Mutations in a minibinder designed against a Lachnoclostridium cell wall binding repeat-containing protein

Target sequence: MRWKKLRTAILAACMAGIAAAPAFADGYELDVSNLRWDTANGTAYWDGASDAVSYEVRLYMNGMPIADARTVSGTSCTFPGAMMGGSYTFQVRAVHDSTNKGEWESSEPWNISWADIGAMPEYSYYGNSSGGPGDPNASLSGSWVQDDIGWWYRNGDQTYPASCWQEIGGKWYYFNEYGYMVTGWVLSGGIWYYCGADGAMLTDTVTPDGYTVDGSGTWVQG

Starting binder, 66 residues: DDDVILEGVSEDILEELYKEYRIFFRAGNMFEFQKRLIKVAEDLGIDDEEAFVMSFLRYGYKRKQR

The site on this cell wall binding repeat-containing protein is made mostly of loops. It includes Met61 to Asp68, Pro80 to Gly85, Tyr88 and Trp114, along with Asp147 to Ile149, Trp152, Tyr160 and Glu177 to Tyr180. All structures and binding changes described here are computed predictions, not observations. Each mutant is made from the best design so far and compared with it. The starting binder has no reliable placement on the target, so its residues cannot be assigned contacts.

The first mutant, E20I+K35Y+Y61V+K64H, alters positions in binder helices 2, 3 and 4. It is likely to be a looser binder than the start. Its placement is also uncertain, so no contact explains the decline, and it is not kept.

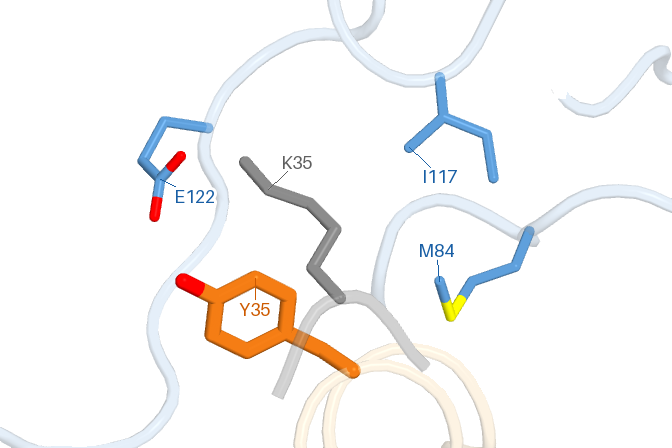
K35Y near target Met84, Ile117 and Glu122, with the old side chain gray, the new one orange and target residues blue. Each close-up shows one of several predicted models, with close polar atoms joined by dashes; only those that persist from model to model count as bonds in the text.

Y21R+R26L+I38R removes an arginine from helix 2 and puts arginines in place of a tyrosine there and an isoleucine in helix 3. The prediction is that binding goes down. No dependable pose emerges. Charging two largely hydrophobic positions may unsettle the fold, but the mutations cannot be judged separately.

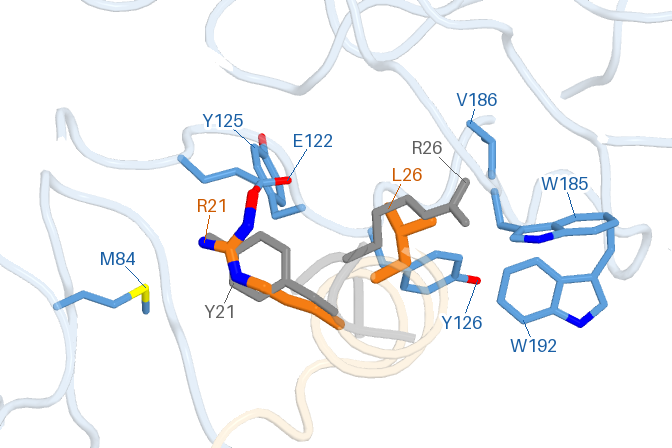
R26L and Y21R, with the old binder overlaid on the new pose, shown with target residues including Met84, Glu122, Tyr125 and Trp185.

K19E+F25L+E32Y+Q34E changes helices 2 and 3, making the binder more negative overall. In the model, binding deteriorates. The placement remains unresolved and offers no explanation, and the starting design stays.

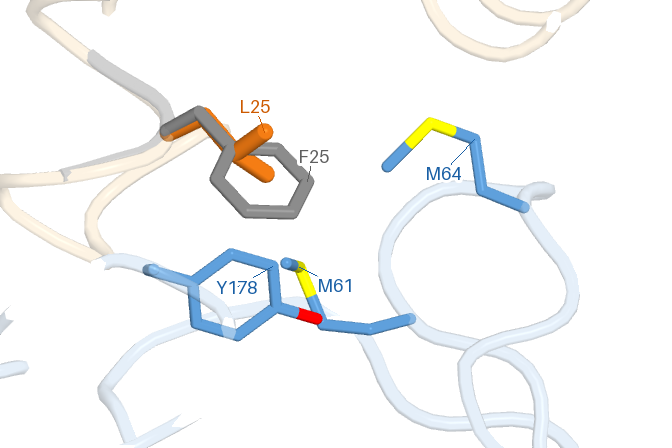
F25L, with the old binder overlaid on the new pose, shown with target Met61, Met64 and Tyr178.

F25W enlarges the ring of binder Phe25 in helix 2. On this prediction, binding would be about the same. Trp25 does, however, take up a defined position, lying against target Pro65, Ile66, Ala67 and Asp68 and hydrogen bonding to Asp68. An indole suits this loop, offering both a broad nonpolar face and an NH donor. Those contacts bring no clear gain here, and the mutant is not adopted.

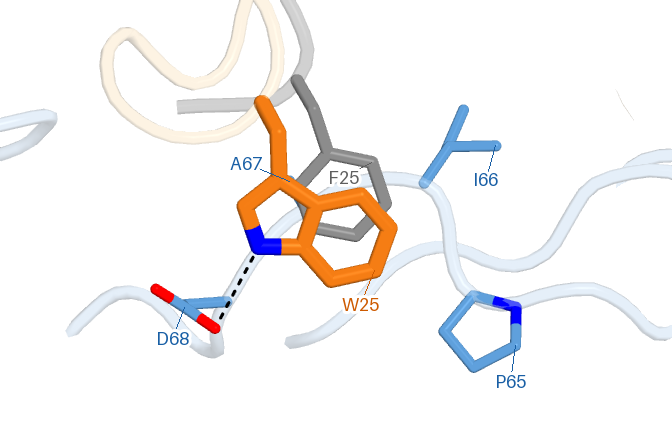
F25W beside target Pro65, Ile66, Ala67 and Asp68.

R26M+E50L+R63K replaces charged residues in helices 2 and 4 with hydrophobic ones and exchanges a helix 4 arginine for lysine. The computed result looks like a step backward. With no trustworthy pose, the cause is unclear, and the mutant is dropped.

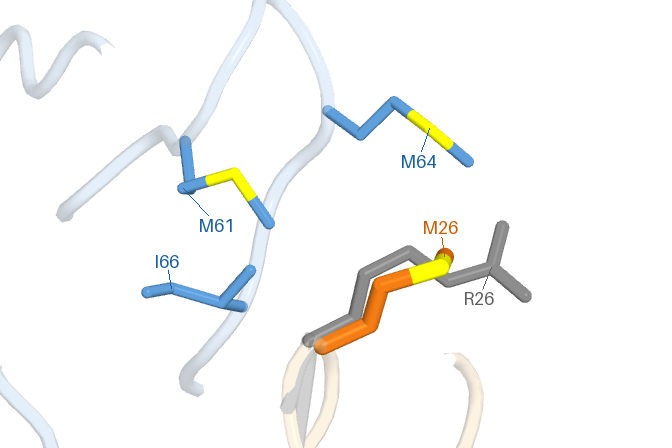
R26M, with the old binder overlaid on the new pose, shown with target Met61, Met64 and Ile66.

I23P puts proline in place of binder Ile23, within helix 2. Against the target, this is expected to make an essentially unchanged binder. Pro23 keeps no consistent contact with the target. Proline usually strains a helix, but a poorly placed parent may have little to lose. The start is retained.

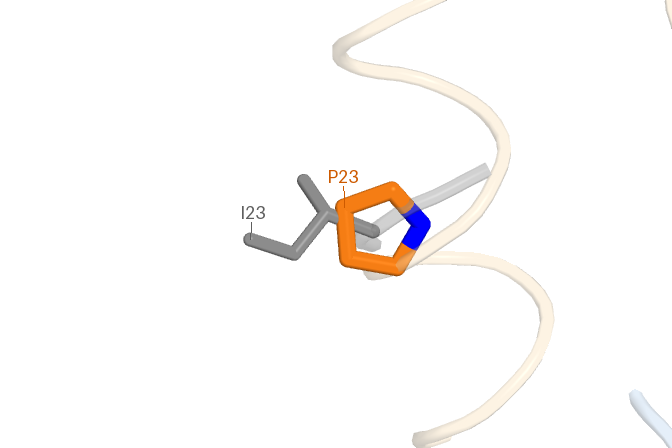
I23P, with the old binder overlaid on the new pose and no target residue near enough to draw.

F25Y adds a hydroxyl to binder Phe25. It likely makes binding neither tighter nor looser, and it is not kept. Unlike tryptophan, tyrosine leaves the pose undefined, suggesting that a ring with a donor group is not in itself enough to settle the binder.

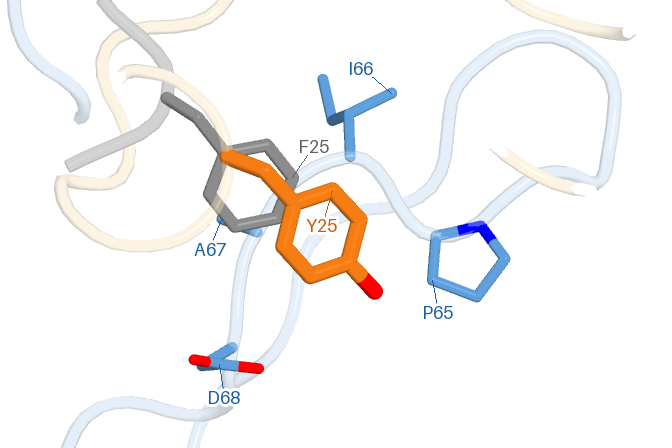
F25Y beside target Pro65, Ile66, Ala67 and Asp68.

V53N swaps a small hydrophobic residue in helix 4 for a polar amide. Predicted binding is flat. The pose is still uncertain, so little can be learned about this position, and Val53 stays.

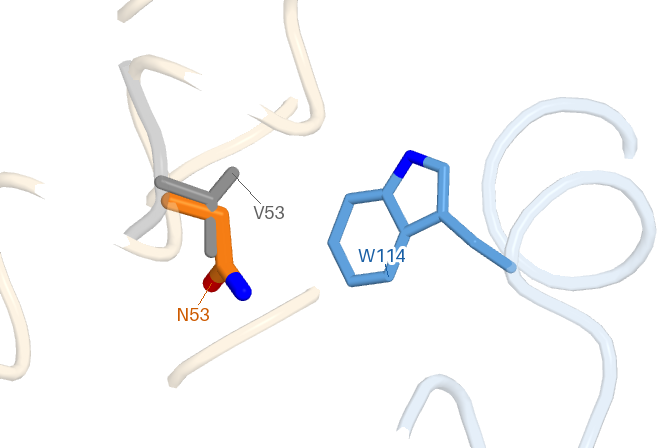
V53N near target Trp114.

F25W+A27T+K39F combines the tryptophan with a threonine in helix 2 and a phenylalanine in helix 3, again on the unplaced starting binder. Modelled binding improves, and this becomes the best design so far. Trp25 makes the same contacts with target Pro65 to Asp68 as before, while Thr27 rests on target Tyr160 and Phe39 on target Met120, Pro121 and Glu122. Because F25W alone was neutral, the gain seems to need at least one of the other mutations, perhaps to support the binder at a separate patch.

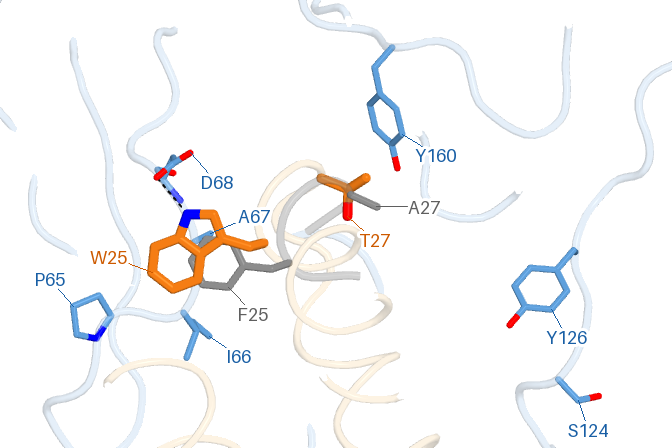
F25W and A27T with target Pro65 to Asp68, Ser124, Tyr126 and Tyr160.

R22E+M30F+Q34A alters residues that now have identifiable partners. Binder Arg22 forms salt bridges with target Asp147 and Asp148 and lies against Ile149. Binder Met30 touches target Ile66, and binder Gln34 sits on target Met61 and Met84 while hydrogen bonding to Tyr88. On this prediction, binding would be weaker. The defined pose is lost and the mutant is discarded. A glutamate facing the aspartates is a plausible cause, although the other mutations may contribute.

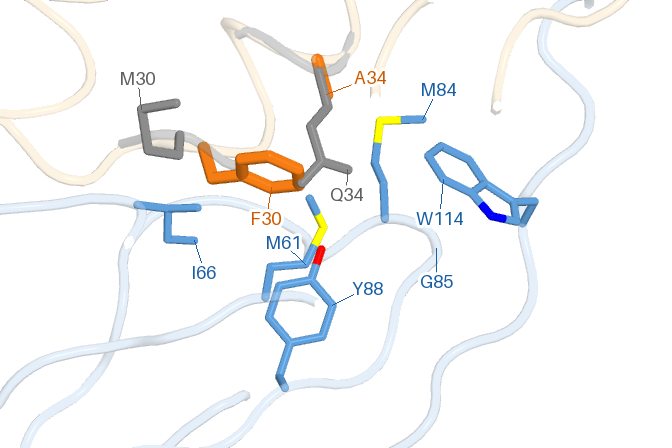
M30F and Q34A, overlaid on the earlier design's pose, with target Met61, Ile66, Met84, Tyr88 and Trp114.

Q34K changes only binder Gln34, the helix 3 residue that meets target Met61, Met84 and Tyr88. In the model it looks like a setback. The binder again has no secure placement, and Gln34 is kept. A likely reason is that a charged amine is costly to bury beside methionines.

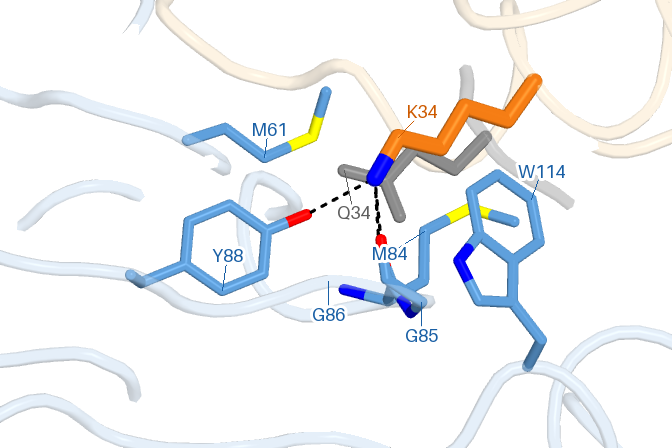
Q34K among target Met61, Met84, Gly85, Tyr88 and Trp114.

F31G removes the side chain of binder Phe31, near the start of helix 3, which contacts target Leu59, Ile66, Pro80, Ala82, Met83 and Tyr88. Against the target, this is predicted to make a far better binder, and it is carried forward. Gly31 forms backbone-to-backbone hydrogen bonds with target Gly81 and Ala82. Binder Glu32 also pairs its backbone with Gly81, and binder Gln34 gains a hydrogen bond to the backbone of target Gly85. In exchange, Gln34 leaves target Met61, and binder Glu16 loses a hydrogen bond to target Tyr178. The ring, despite its extensive packing, probably held the two main chains apart.

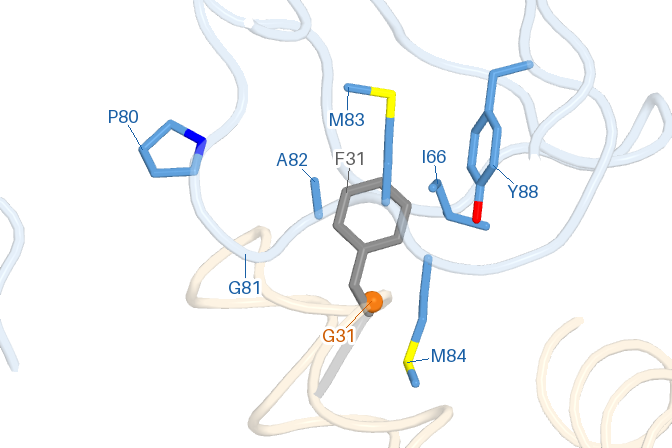
F31G with target Ile66, Pro80 to Met84 and Tyr88.

R22L+N29L+E50I+M54T acts across the interface. Binder Arg22 pairs with target Asp147 and Asp148, and binder Asn29, in a loop, only grazes target Pro80 to Ala82. In helix 4, Glu50 packs against and hydrogen bonds to target Trp114, and Met54 lies on target Met61 and Asn62. The mutant is likely a much looser binder, and it is set aside. Leu22 scarcely reaches the acidic loop, Ile50 keeps the packing without the hydrogen bond, and Thr54 has no stable partner. Leu29 gains contact with target Pro80 and Tyr123, and some packing appears elsewhere, but the backbone bonds of Gly31 disappear, as does a hydrogen bond from binder Glu20 to target Tyr125. The added nonpolar contact apparently cannot make up for these losses, though no single mutation can be blamed.

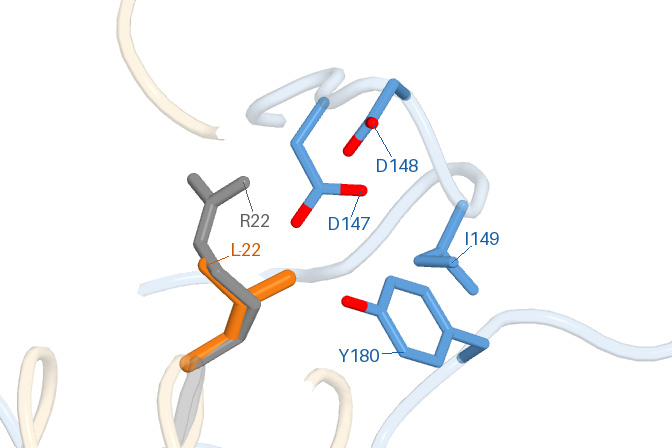
R22L near target Asp147, Asp148, Ile149 and Tyr180.

E32D+Q34M+K35R+I38V is confined to helix 3. Binder Glu32 bonds through its backbone to target Gly81, and binder Gln34 rests on target Met84 and Trp114, with hydrogen bonds to Gly85 and Tyr88. Binder Lys35 touches target Met84 and Met120, and binder Ile38 touches target Ile117. Predicted binding goes up, and all four mutations are retained. Asp32 preserves the backbone bond, and Met34 gives up the glutamine's hydrogen bonds to nestle among target Met61, Met84 and Trp114. Arg35 and Val38 make only glancing contact. Binder Asn29 now packs against target Gly81, while binder Glu20 leaves target Tyr125. A flexible, uncharged side chain in this hydrophobic patch could explain the gain and would fit the result with lysine, but Q34M was not tested alone.

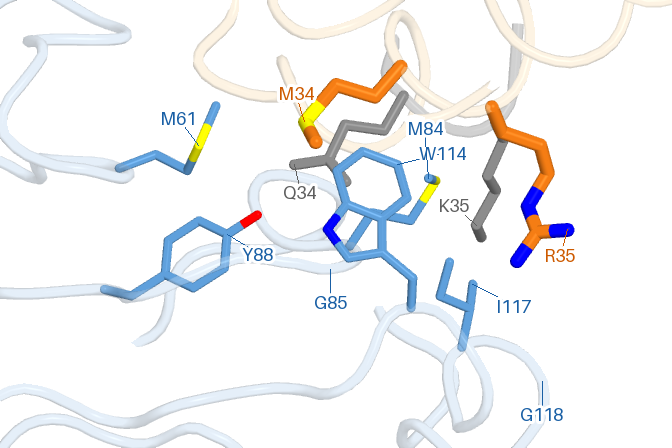
Q34M and K35R with target Met61, Met84, Tyr88, Trp114, Ile117 and Gly118.

E16F+I23L+E50G+L57I changes helices 2 and 4. Binder Glu16 brushes target Tyr178 and binder Ile23 packs against it, while binder Glu50 hydrogen bonds to target Trp114 and binder Leu57 lies on target Met64. Computed binding deteriorates sharply. No reliable pose remains, and the mutant is dropped. Glycine at position 50 removes the side chain that met Trp114 and may loosen the helix, but its share of the effect is unknown.

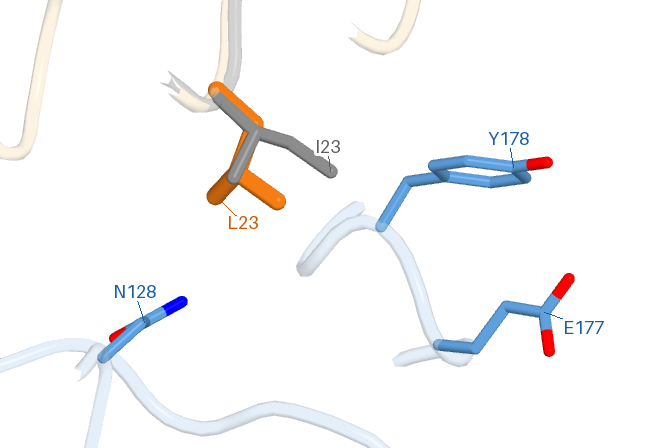
I23L, overlaid on the earlier design's pose, with target Asn128, Glu177 and Tyr178.

The best design overall is F25W+A27T+F31G+E32D+Q34M+K35R+I38V+K39F, which has a well-defined modelled interface and is predicted to bind far better than the start.

Final sequence: DDDVILEGVSEDILEELYKEYRIFWRTGNMGDFMRRLVFVAEDLGIDDEEAFVMSFLRYGYKRKQR

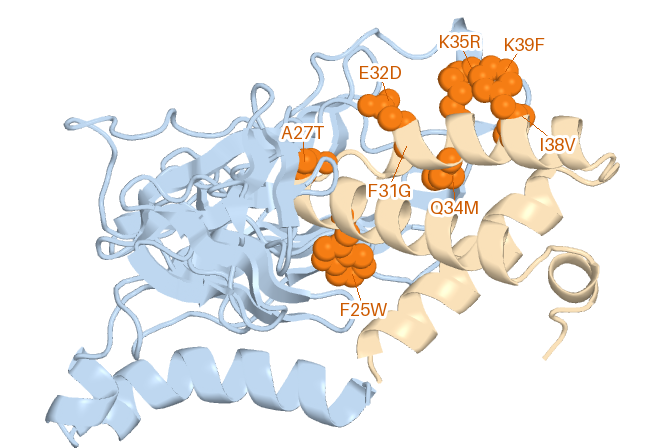
The final complex, with the target pale blue, the binder pale orange and side chains that differ from the start as orange spheres.

The predictions most clearly favor glycine at binder position 31, where the main chain, together with that of Asp32, can pair with the target's Gly81 and Ala82 loop. Around this point they favor hydrophobic side chains: Met34 among target Met61, Met84 and Trp114, Trp25 along target Pro65 to Asp68, and Met30 on target Ile66. Helix 4 extends this surface, with Val53 and a hydrogen-bonding Glu50 at target Trp114, and Met54, Leu57 and Tyr61 along target Met61 to Pro65.

At the target's acidic Asp147 and Asp148 loop, the favored design places Arg22 and Arg63 for salt bridges and Tyr18 for a hydrogen bond. Nearby, binder Arg26 lies on target Trp152 and Tyr160 and hydrogen bonds to Tyr180 and the Tyr178 backbone, while binder Ile23 packs on Tyr178. The predictions argue against a bulky ring at binder position 31 and a positive charge at 34. Replacing Arg22, Arg26 or Glu50 also appears best avoided, although each was changed only alongside other mutations.